Designing a minibinder against a bacterial GIY-YIG domain-containing protein

The binder covers one face of a target helix, where hydrophobic side chains lie among lysines, arginine and glutamate, and reaches across to a neighbouring patch that includes a loop. It is a helical protein of 92 residues.

Target sequence: MDKWSVYLVRCSDDSLYTGIALDVERRLEEHREGKRGAKYLRGRSPLELVMSREVGDKGLALKVEIRVKKLSRKAKENLVREPAGLDELVLSCQSAPN

Starting binder sequence: GYRVFLRRLRRLIERARDEEEALDLAMRAAYYVDLNADAPYSRFERAYRRGDRERAERALEAMFRRFEEAGLERAIAEALEEVEDYYEEYLR

Co-folded model of the target and the binder:
């Protein structure tokens, strides 16, 4: 069973980039190679993986990615320090109000 | 209105390299507008996978029309920008 992860990368300009991947280390290598990675990250090396956490299927991971992208910088830094904090966001995406 | 954004989204889906990429674009568009869009997204996905282009188009249009009727015009505009940025990112 394939589990998607949500991750944060710190760029050379200290910005934080949010992404999802099945294999975060492979995705990070693609970012470092340039051509296969995000255009936003080109020219922002070195790239440091600062948070990675398995979430679930692609749809769930995407919902969580959207939530993480919209977080304040402070909230993203809290996830870097304590990745388990992502779990509450994950739960909220699974139990969306009806 | 939503028809302008829908036309732009359709164009991106048509440029997709394969079914997986097309569905990924549509999924991002739907969820960026409404994280609870599972049902309408699923209707699009099933039709698209069957190759039923007319039903897939109707499902996509119905979804965005209902988003607009629910007052989510700003979210639709933001979703398109996010999907276009994603498209640029993965087309390299």
């Amino acid at each position: 069973m394939d589990k998607w992860s949500v991750y944060l990368v710190r760029c050379s300009d200290d910005s934080l980039y949010t992404g999802i991947a099945l294999d975060v280390e492979r995705r990070l290598e693609e970012h470092r190679e340039g051509k296969r990675g995000a255009k936003y990250l080109r020219g922002r090396s070195p790239l440091e993986l600062v948070m990675s956490r398995e979430v679930g299927d692609k749809g769930l991971a995407l919902k969580v990615e959207i939530r993480v992208k919209k977080l304040s910088r402070k909230a993203k830094e809290n996830l870097v320090r304590e990745p388990a904090g992502l779990d509450e966001l994950v739960l909220s995406c699974q139990s969306a109000p009806n | 209105g939503y028809r302008v954004f829908l036309r732009r989204l359709r164009r991106l889906i048509e440029r997709a390299r394969d079914e997986e990429e097309a569905l990924d674009l549509a999924m991002r568009a739907a969820y960026y507008v409404d994280l609870n869009a599972d049902a309408p997204y699923s209707r699009f996905e099933r039709a698209y996978r069957r190759g039923d282009r007319e039903r897939a188009e109707r499902a996509l249009e119905a979804m965005f029309r209902r988003f607009e009727e629910a007052g989510l015009e700003r979210a639709i505009a933001e979703a398109l920008e996010e999907v276009e940025d994603y498209y640029e990112e993965y087309l390299r």

All structures and binding outcomes here are computed, with no experiment behind them. Each round mutates the binder and compares the result with the baseline, the best design up to that point.

Round 1. Q: Is the variant with tyrosine in place of Arg92 predicted to bind worse than the baseline? A: No, it is about equivalent. At the binder's C-terminus, arginine only grazes the target's Arg42, and tyrosine only grazes the target's Lys39. Such a marginal position probably gains little from trading a charge for a ring. The starting design remains the baseline.

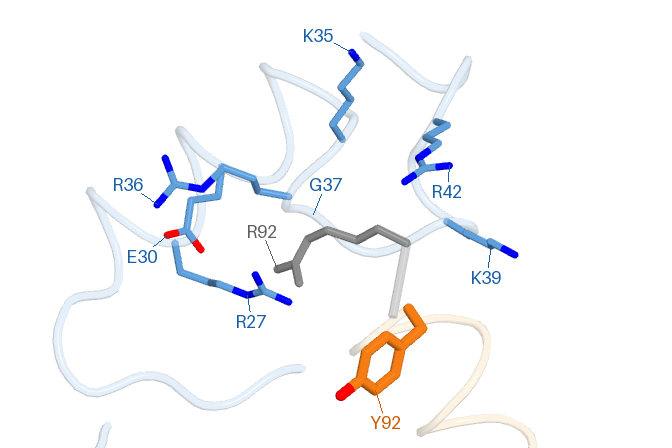
Tyrosine in place of Arg92 near the target's Lys39 and Arg42, with the old side chain gray, the new one orange and target residues blue. Throughout, dashed lines are the polar contacts of just the one model drawn; some don't hold up in repeat predictions, and the text doesn't count them.

Round 2. Q: Does predicted binding rise with arginine in place of Asn36 and asparagine in place of Glu89? A: Yes, it rises. In a binder loop, Asn36 hydrogen-bonds to the backbone of the target's Pro97, whereas arginine finds no lasting partner. In helix 5, Glu89 rests on the target's Ala38, whereas asparagine lies against the target's Lys39 and forms a backbone-to-backbone hydrogen bond with it. That closer hold on the loop may help, but the mutations arrive together, so neither can take the credit. Both enter the baseline.

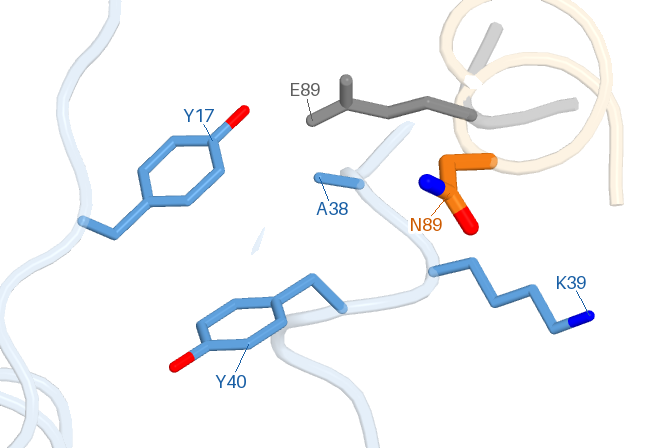
Asparagine in place of Glu89, with the target's Tyr17, Ala38, Lys39 and Tyr40.

Round 3. Q: Does glycine in place of Asp38 improve predicted recognition of the target? A: No, recognition worsens sharply. Asp38, in helix 3, forms a salt bridge with the target's Lys63, and the glycine variant cannot be placed reliably on the target. Losing the charge pair is a likely cause, and glycine's flexibility may also loosen the helix. Asp38 stays.

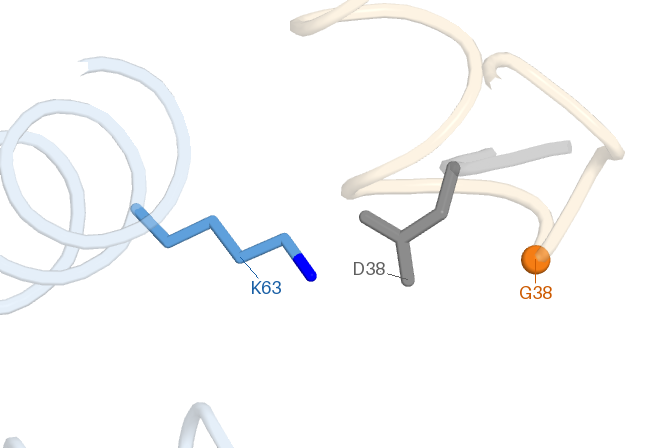
Glycine in place of Asp38, overlaid on the earlier design's pose, with the target's Lys63.

Round 4. Q: Is predicted binding impaired by arginine in place of Tyr31? A: Yes, severely. From helix 2, the tyrosine ring lies across the target's Gly59, Leu62 and Lys63. With arginine, no trustworthy binding arrangement emerges. A flexible, positive side chain is probably a poor cover for this largely nonpolar patch, especially beside a lysine. The mutation is dropped.

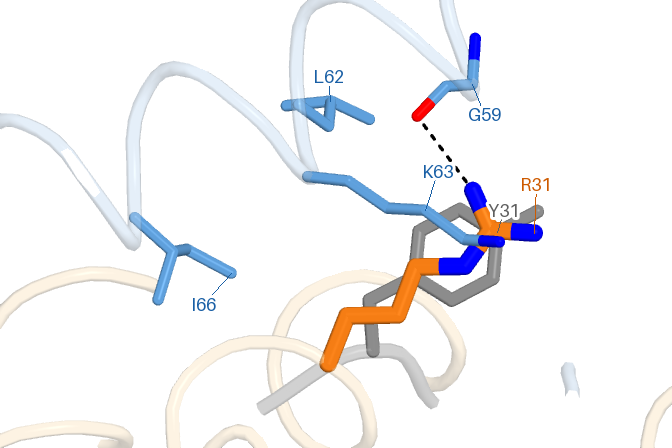
Arginine in place of Tyr31, with the target's Gly59, Leu62, Lys63 and Ile66.

Round 5. Q: Do glutamine in place of Glu20 and tryptophan in place of Tyr31 enhance predicted affinity over the baseline? A: No, it is greatly diminished. Both sit in helix 2, where Glu20 just brushes the target's Lys58 and Tyr31 covers the target's Gly59, Leu62 and Lys63. The variant's position on the target is uncertain. Tryptophan may be too bulky, and glutamine removes a negative charge near a lysine, but their effects cannot be separated. Neither is kept.

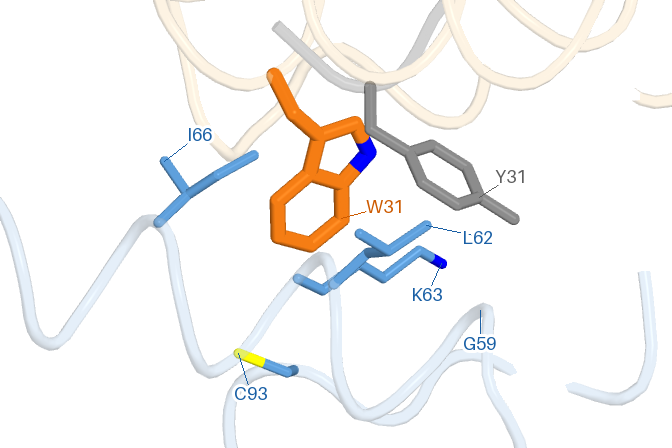
Tryptophan in place of Tyr31, with the target's Gly59, Leu62, Lys63 and Ile66.

Round 6. Q: Is the variant with tryptophan in place of Arg92 predicted to bind worse than the baseline? A: No, it is roughly equivalent. The terminal arginine now has no consistent contact, and tryptophan only skims the target's stretch from Lys35 to Ala38. As with tyrosine, a ring seems to add little when it has nowhere to settle. Arg92 stays.

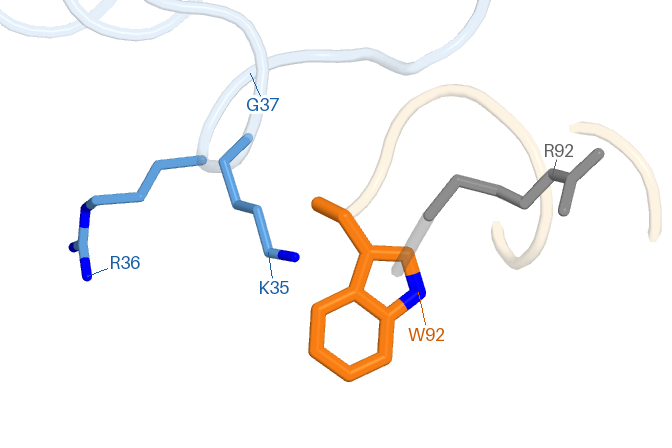
Tryptophan in place of Arg92, with the old binder overlaid on the new pose, near the target's Lys35, Arg36 and Gly37.

Round 7. Q: Does predicted binding rise with tyrosine in place of Asn89? A: No, it falls steeply. Asn89 sits against the target's Lys39, backbone bonded to backbone, while the tyrosine variant has no dependable placement. Tyrosine has the same backbone groups, so any effect on that bond would be indirect: its ring may crowd the loop and prevent a close approach. The baseline stands.

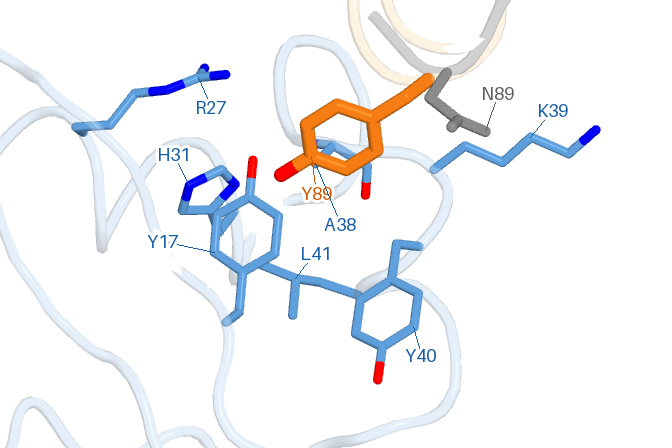
Tyrosine in place of Asn89, overlaid on the earlier design's pose, with the target's Ala38, Lys39, Tyr40 and Leu41.

Round 8. Q: Does valine in place of Leu35 improve predicted recognition? A: No, recognition becomes much worse. From its loop, Leu35 nestles against the target's Lys63, Ile66 and Arg67 and makes a backbone hydrogen bond to Lys63. Valine keeps the bond and the packing on Lys63 but loses Ile66 and Arg67, and the bond between the binder's Asn89 and the target's Lys39 also disappears. Valine is hydrophobic but apparently too short for this site. Leu35 stays.

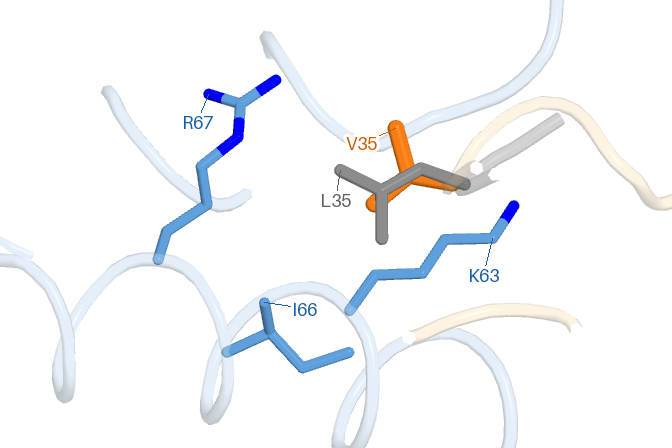
Valine in place of Leu35, with the target's Lys63, Ile66 and Arg67.

Round 9. Q: Is predicted binding impaired by alanine in place of Arg36? A: Yes, heavily. This loop arginine has no persistent contact with the target, yet with alanine the complex can no longer be modelled with confidence. The contacts do not explain the loss, though it suggests that a residue can matter without a visible partner. Arg36 is retained.

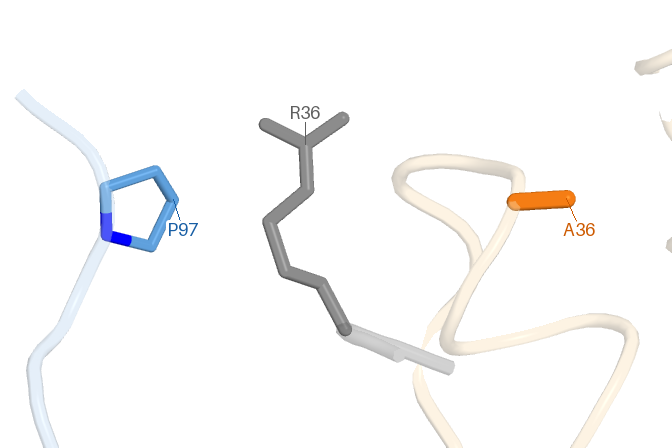
Alanine in place of Arg36, overlaid on the earlier design's pose, with the target's Pro97.

Round 10. Q: Does proline in place of Glu88 enhance predicted affinity over the baseline? A: No, it is comparable. In helix 5, Glu88 hardly reaches the target's Lys39, whereas proline presses against both Ala38 and Lys39. The binder shifts, so its Glu82 gains a salt bridge with the target's Lys69 and its Arg28 no longer sits close to that like charge. However, the binder's Asn89 loses its backbone bond with the target's Lys39. Gains and losses appear to cancel, and the baseline is unchanged.

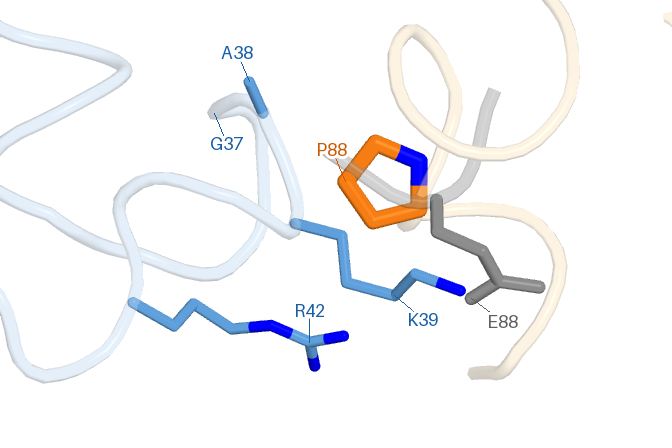
Proline in place of Glu88, with the old binder overlaid on the new pose, beside the target's Gly37, Ala38, Lys39 and Arg42.

Round 11. Q: Is the variant with leucine in place of Tyr31 predicted to bind worse than the baseline? A: Yes, far worse. Leucine still meets the target's Leu62 and Lys63 but no longer covers Gly59. Glycine leaves a shallow spot on a helix that a flat ring can lie over, which suggests that shape and reach matter here as well as hydrophobicity. Leucine is not adopted.

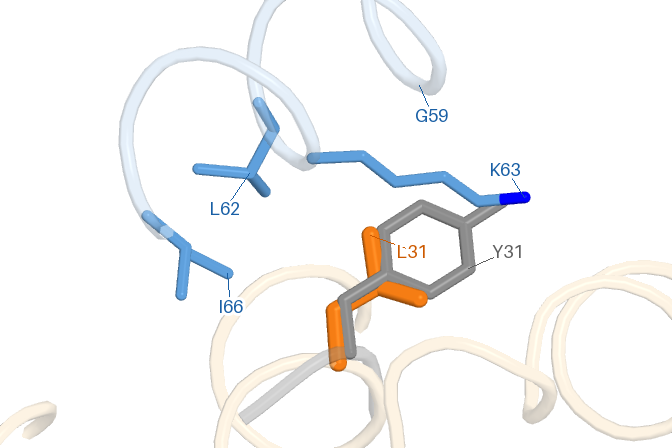
Leucine in place of Tyr31, with the target's Gly59, Leu62, Lys63 and Ile66.

Round 12. Q: Does predicted binding rise with alanine in place of Arg10 and glutamate in place of Asn89? A: No, it falls a long way. Arg10, in helix 1, has no regular target contact, while Asn89 packs and bonds with the target's Lys39. The variant yields no convincing placement. Restoring the original glutamate may undo the fit against the loop, but alanine could also be responsible. Both are discarded.

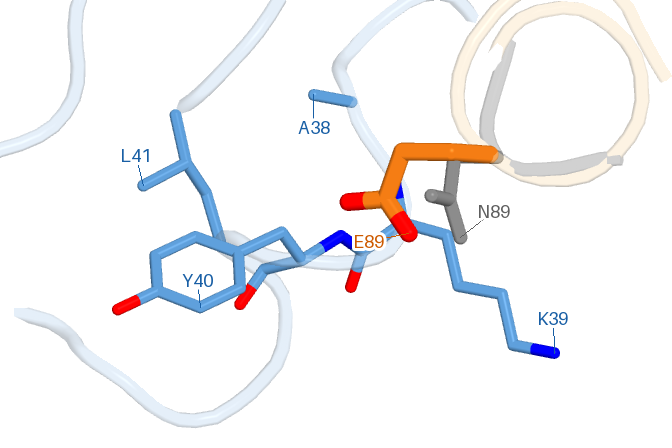
Glutamate in place of Asn89, overlaid on the earlier design's pose, with the target's Ala38, Lys39, Tyr40 and Leu41.

Round 13. Q: Does lysine in place of Tyr31 improve predicted recognition? A: No, recognition worsens greatly. The ring over the target's Gly59, Leu62 and Lys63 is gone, and the binder's position becomes uncertain. Like arginine, lysine brings a positive charge next to the target's Lys63. Since neutral leucine also does poorly, the missing ring is probably at least part of the trouble. Tyr31 stays.

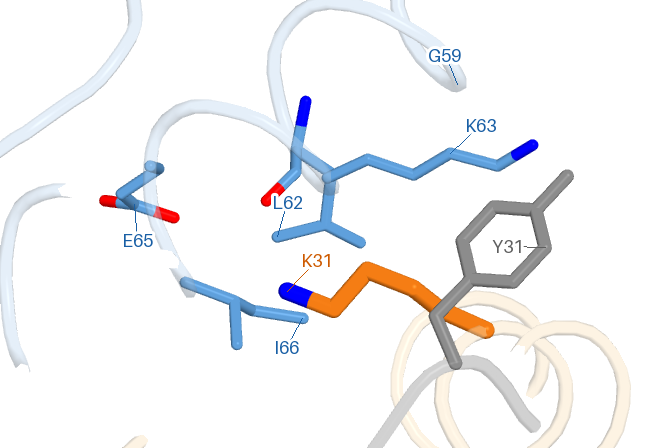
Lysine in place of Tyr31, overlaid on the earlier design's pose, with the target's Gly59, Leu62, Lys63 and Ile66.

Round 14. Q: Is predicted binding impaired by phenylalanine in place of Tyr87 and glutamate in place of Tyr90? A: Not at all; it is enhanced. Both lie in helix 5, and neither ring at position 87 engages the target consistently. Tyr90 makes only glancing contact with the target's Arg27 in this baseline, whereas glutamate hydrogen-bonds to the target's Tyr17 and packs against Tyr17 and Ala38. A carboxylate plausibly suits a site offering a hydroxyl and a nearby arginine, although neither mutation is tried alone. Both join the baseline.

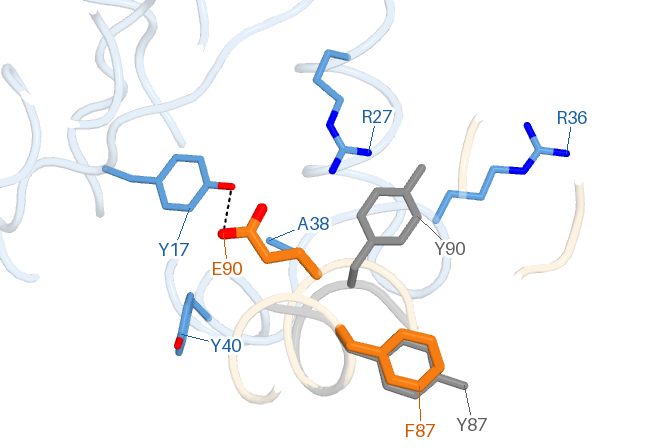
Glutamate in place of Tyr90 and phenylalanine in place of Tyr87, with the target's Tyr17, Arg27 and Ala38.

Round 15. Q: Does leucine in place of Arg10 enhance predicted affinity over the baseline? A: Yes, it is enhanced. Neither residue at this helix 1 position holds on to the target, so direct contacts do not account for the gain. Leucine might steady the binder's fold, or shedding a positive charge might help against a basic surface. Leu10 is carried forward.

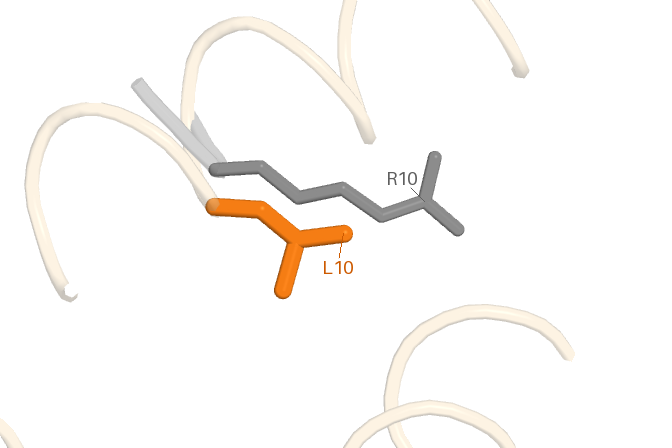
Leucine in place of Arg10, with no target residue near enough to be drawn.

Round 16. Q: Is the variant with tyrosine in place of Asp38 predicted to bind worse than the baseline? A: Yes, much worse. The salt bridge with the target's Lys63 vanishes, and tyrosine finds no stable contact instead. Helix 5 also readjusts: Asn89 gains a backbone-to-backbone bond with the target's Tyr40 and Glu90 gains packing on the target's Tyr17. Meanwhile, the binder's Glu88 loses a backbone hydrogen bond to the target's Lys39, and Glu90 loses the salt bridge it has with the target's Arg27 in this baseline. Together with the glycine result, this points to the value of the negative charge at position 38. Aspartate is kept.

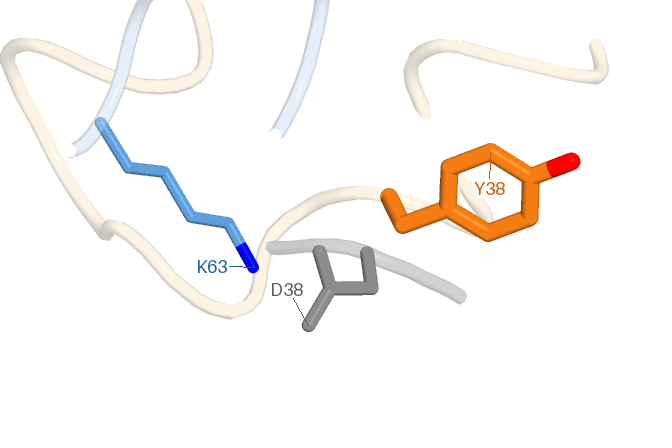
Tyrosine in place of Asp38, with the target's Lys63.

Round 17. Q: Does predicted binding rise with serine in place of Leu35? A: No, it drops sharply. Serine preserves the backbone hydrogen bond to the target's Lys63 but gives up the packing on Lys63, Ile66 and Arg67. The binder's Glu90 also gains packing on the target's Tyr17 while losing its salt bridge with Arg27. Valine and serine both keep the bond at position 35 and both fare poorly, so leucine's nonpolar reach seems to be what counts. The baseline is unchanged.

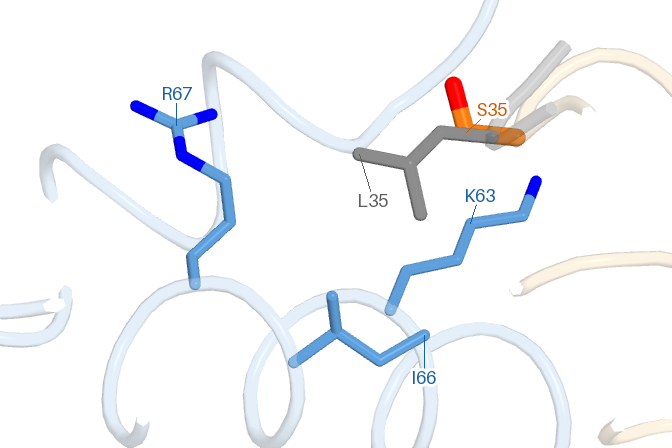
Serine in place of Leu35, with the target's Lys63, Ile66 and Arg67.

The best design overall is the one from round 15, which carries Leu10, Arg36, Phe87, Asn89 and Glu90. It is predicted to bind far better than the starting design, and its interface is modelled with confidence.

Final binder sequence: GYRVFLRRLLRLIERARDEEEALDLAMRAAYYVDLRADAPYSRFERAYRRGDRERAERALEAMFRRFEEAGLERAIAEALEEVEDYFENELR

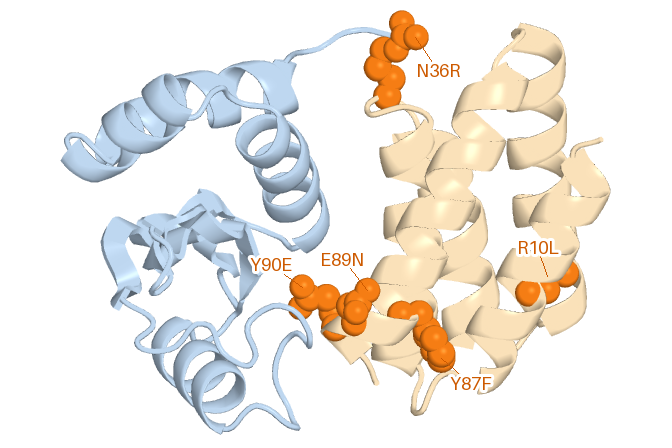
The whole final complex, with the target pale blue, the binder pale orange and the side chains that differ from the start as orange spheres.

What does this target want from a binder? On the target's helix, the predictions favor a nonpolar centre made of the binder's Tyr31, lying over Gly59, Leu62 and Lys63, and its Leu35, reaching to Ile66 and Arg67. The binder's Met27 and Tyr32 extend this patch, though neither is varied. Complementary charges border it: the binder's Asp38 pairs with the target's Lys63, and the untested Asp24 and Arg28 pair with the target's Lys58 and Glu65.

At the neighbouring patch, the predictions favor a compact asparagine at binder position 89, whose backbone bonds with the target's Lys39, and a glutamate at 90, which engages the target's Tyr17 and Arg27. Each arrives with a companion mutation, so its own share is uncertain. Leucine at binder position 10 is favored despite making no steady contact, and so is arginine over alanine at 36, where it rests on the target's Asn98 in the final model.

The predictions argue against leucine or a positive charge at binder position 31, shorter side chains at 35, losing the acid at 38 and a bulky ring at 89. Tryptophan at 31 and glutamate at 89 are also suspect, though as mutations both appear only in pairs. Aromatic residues at 92 and proline at 88 bring no predicted gain.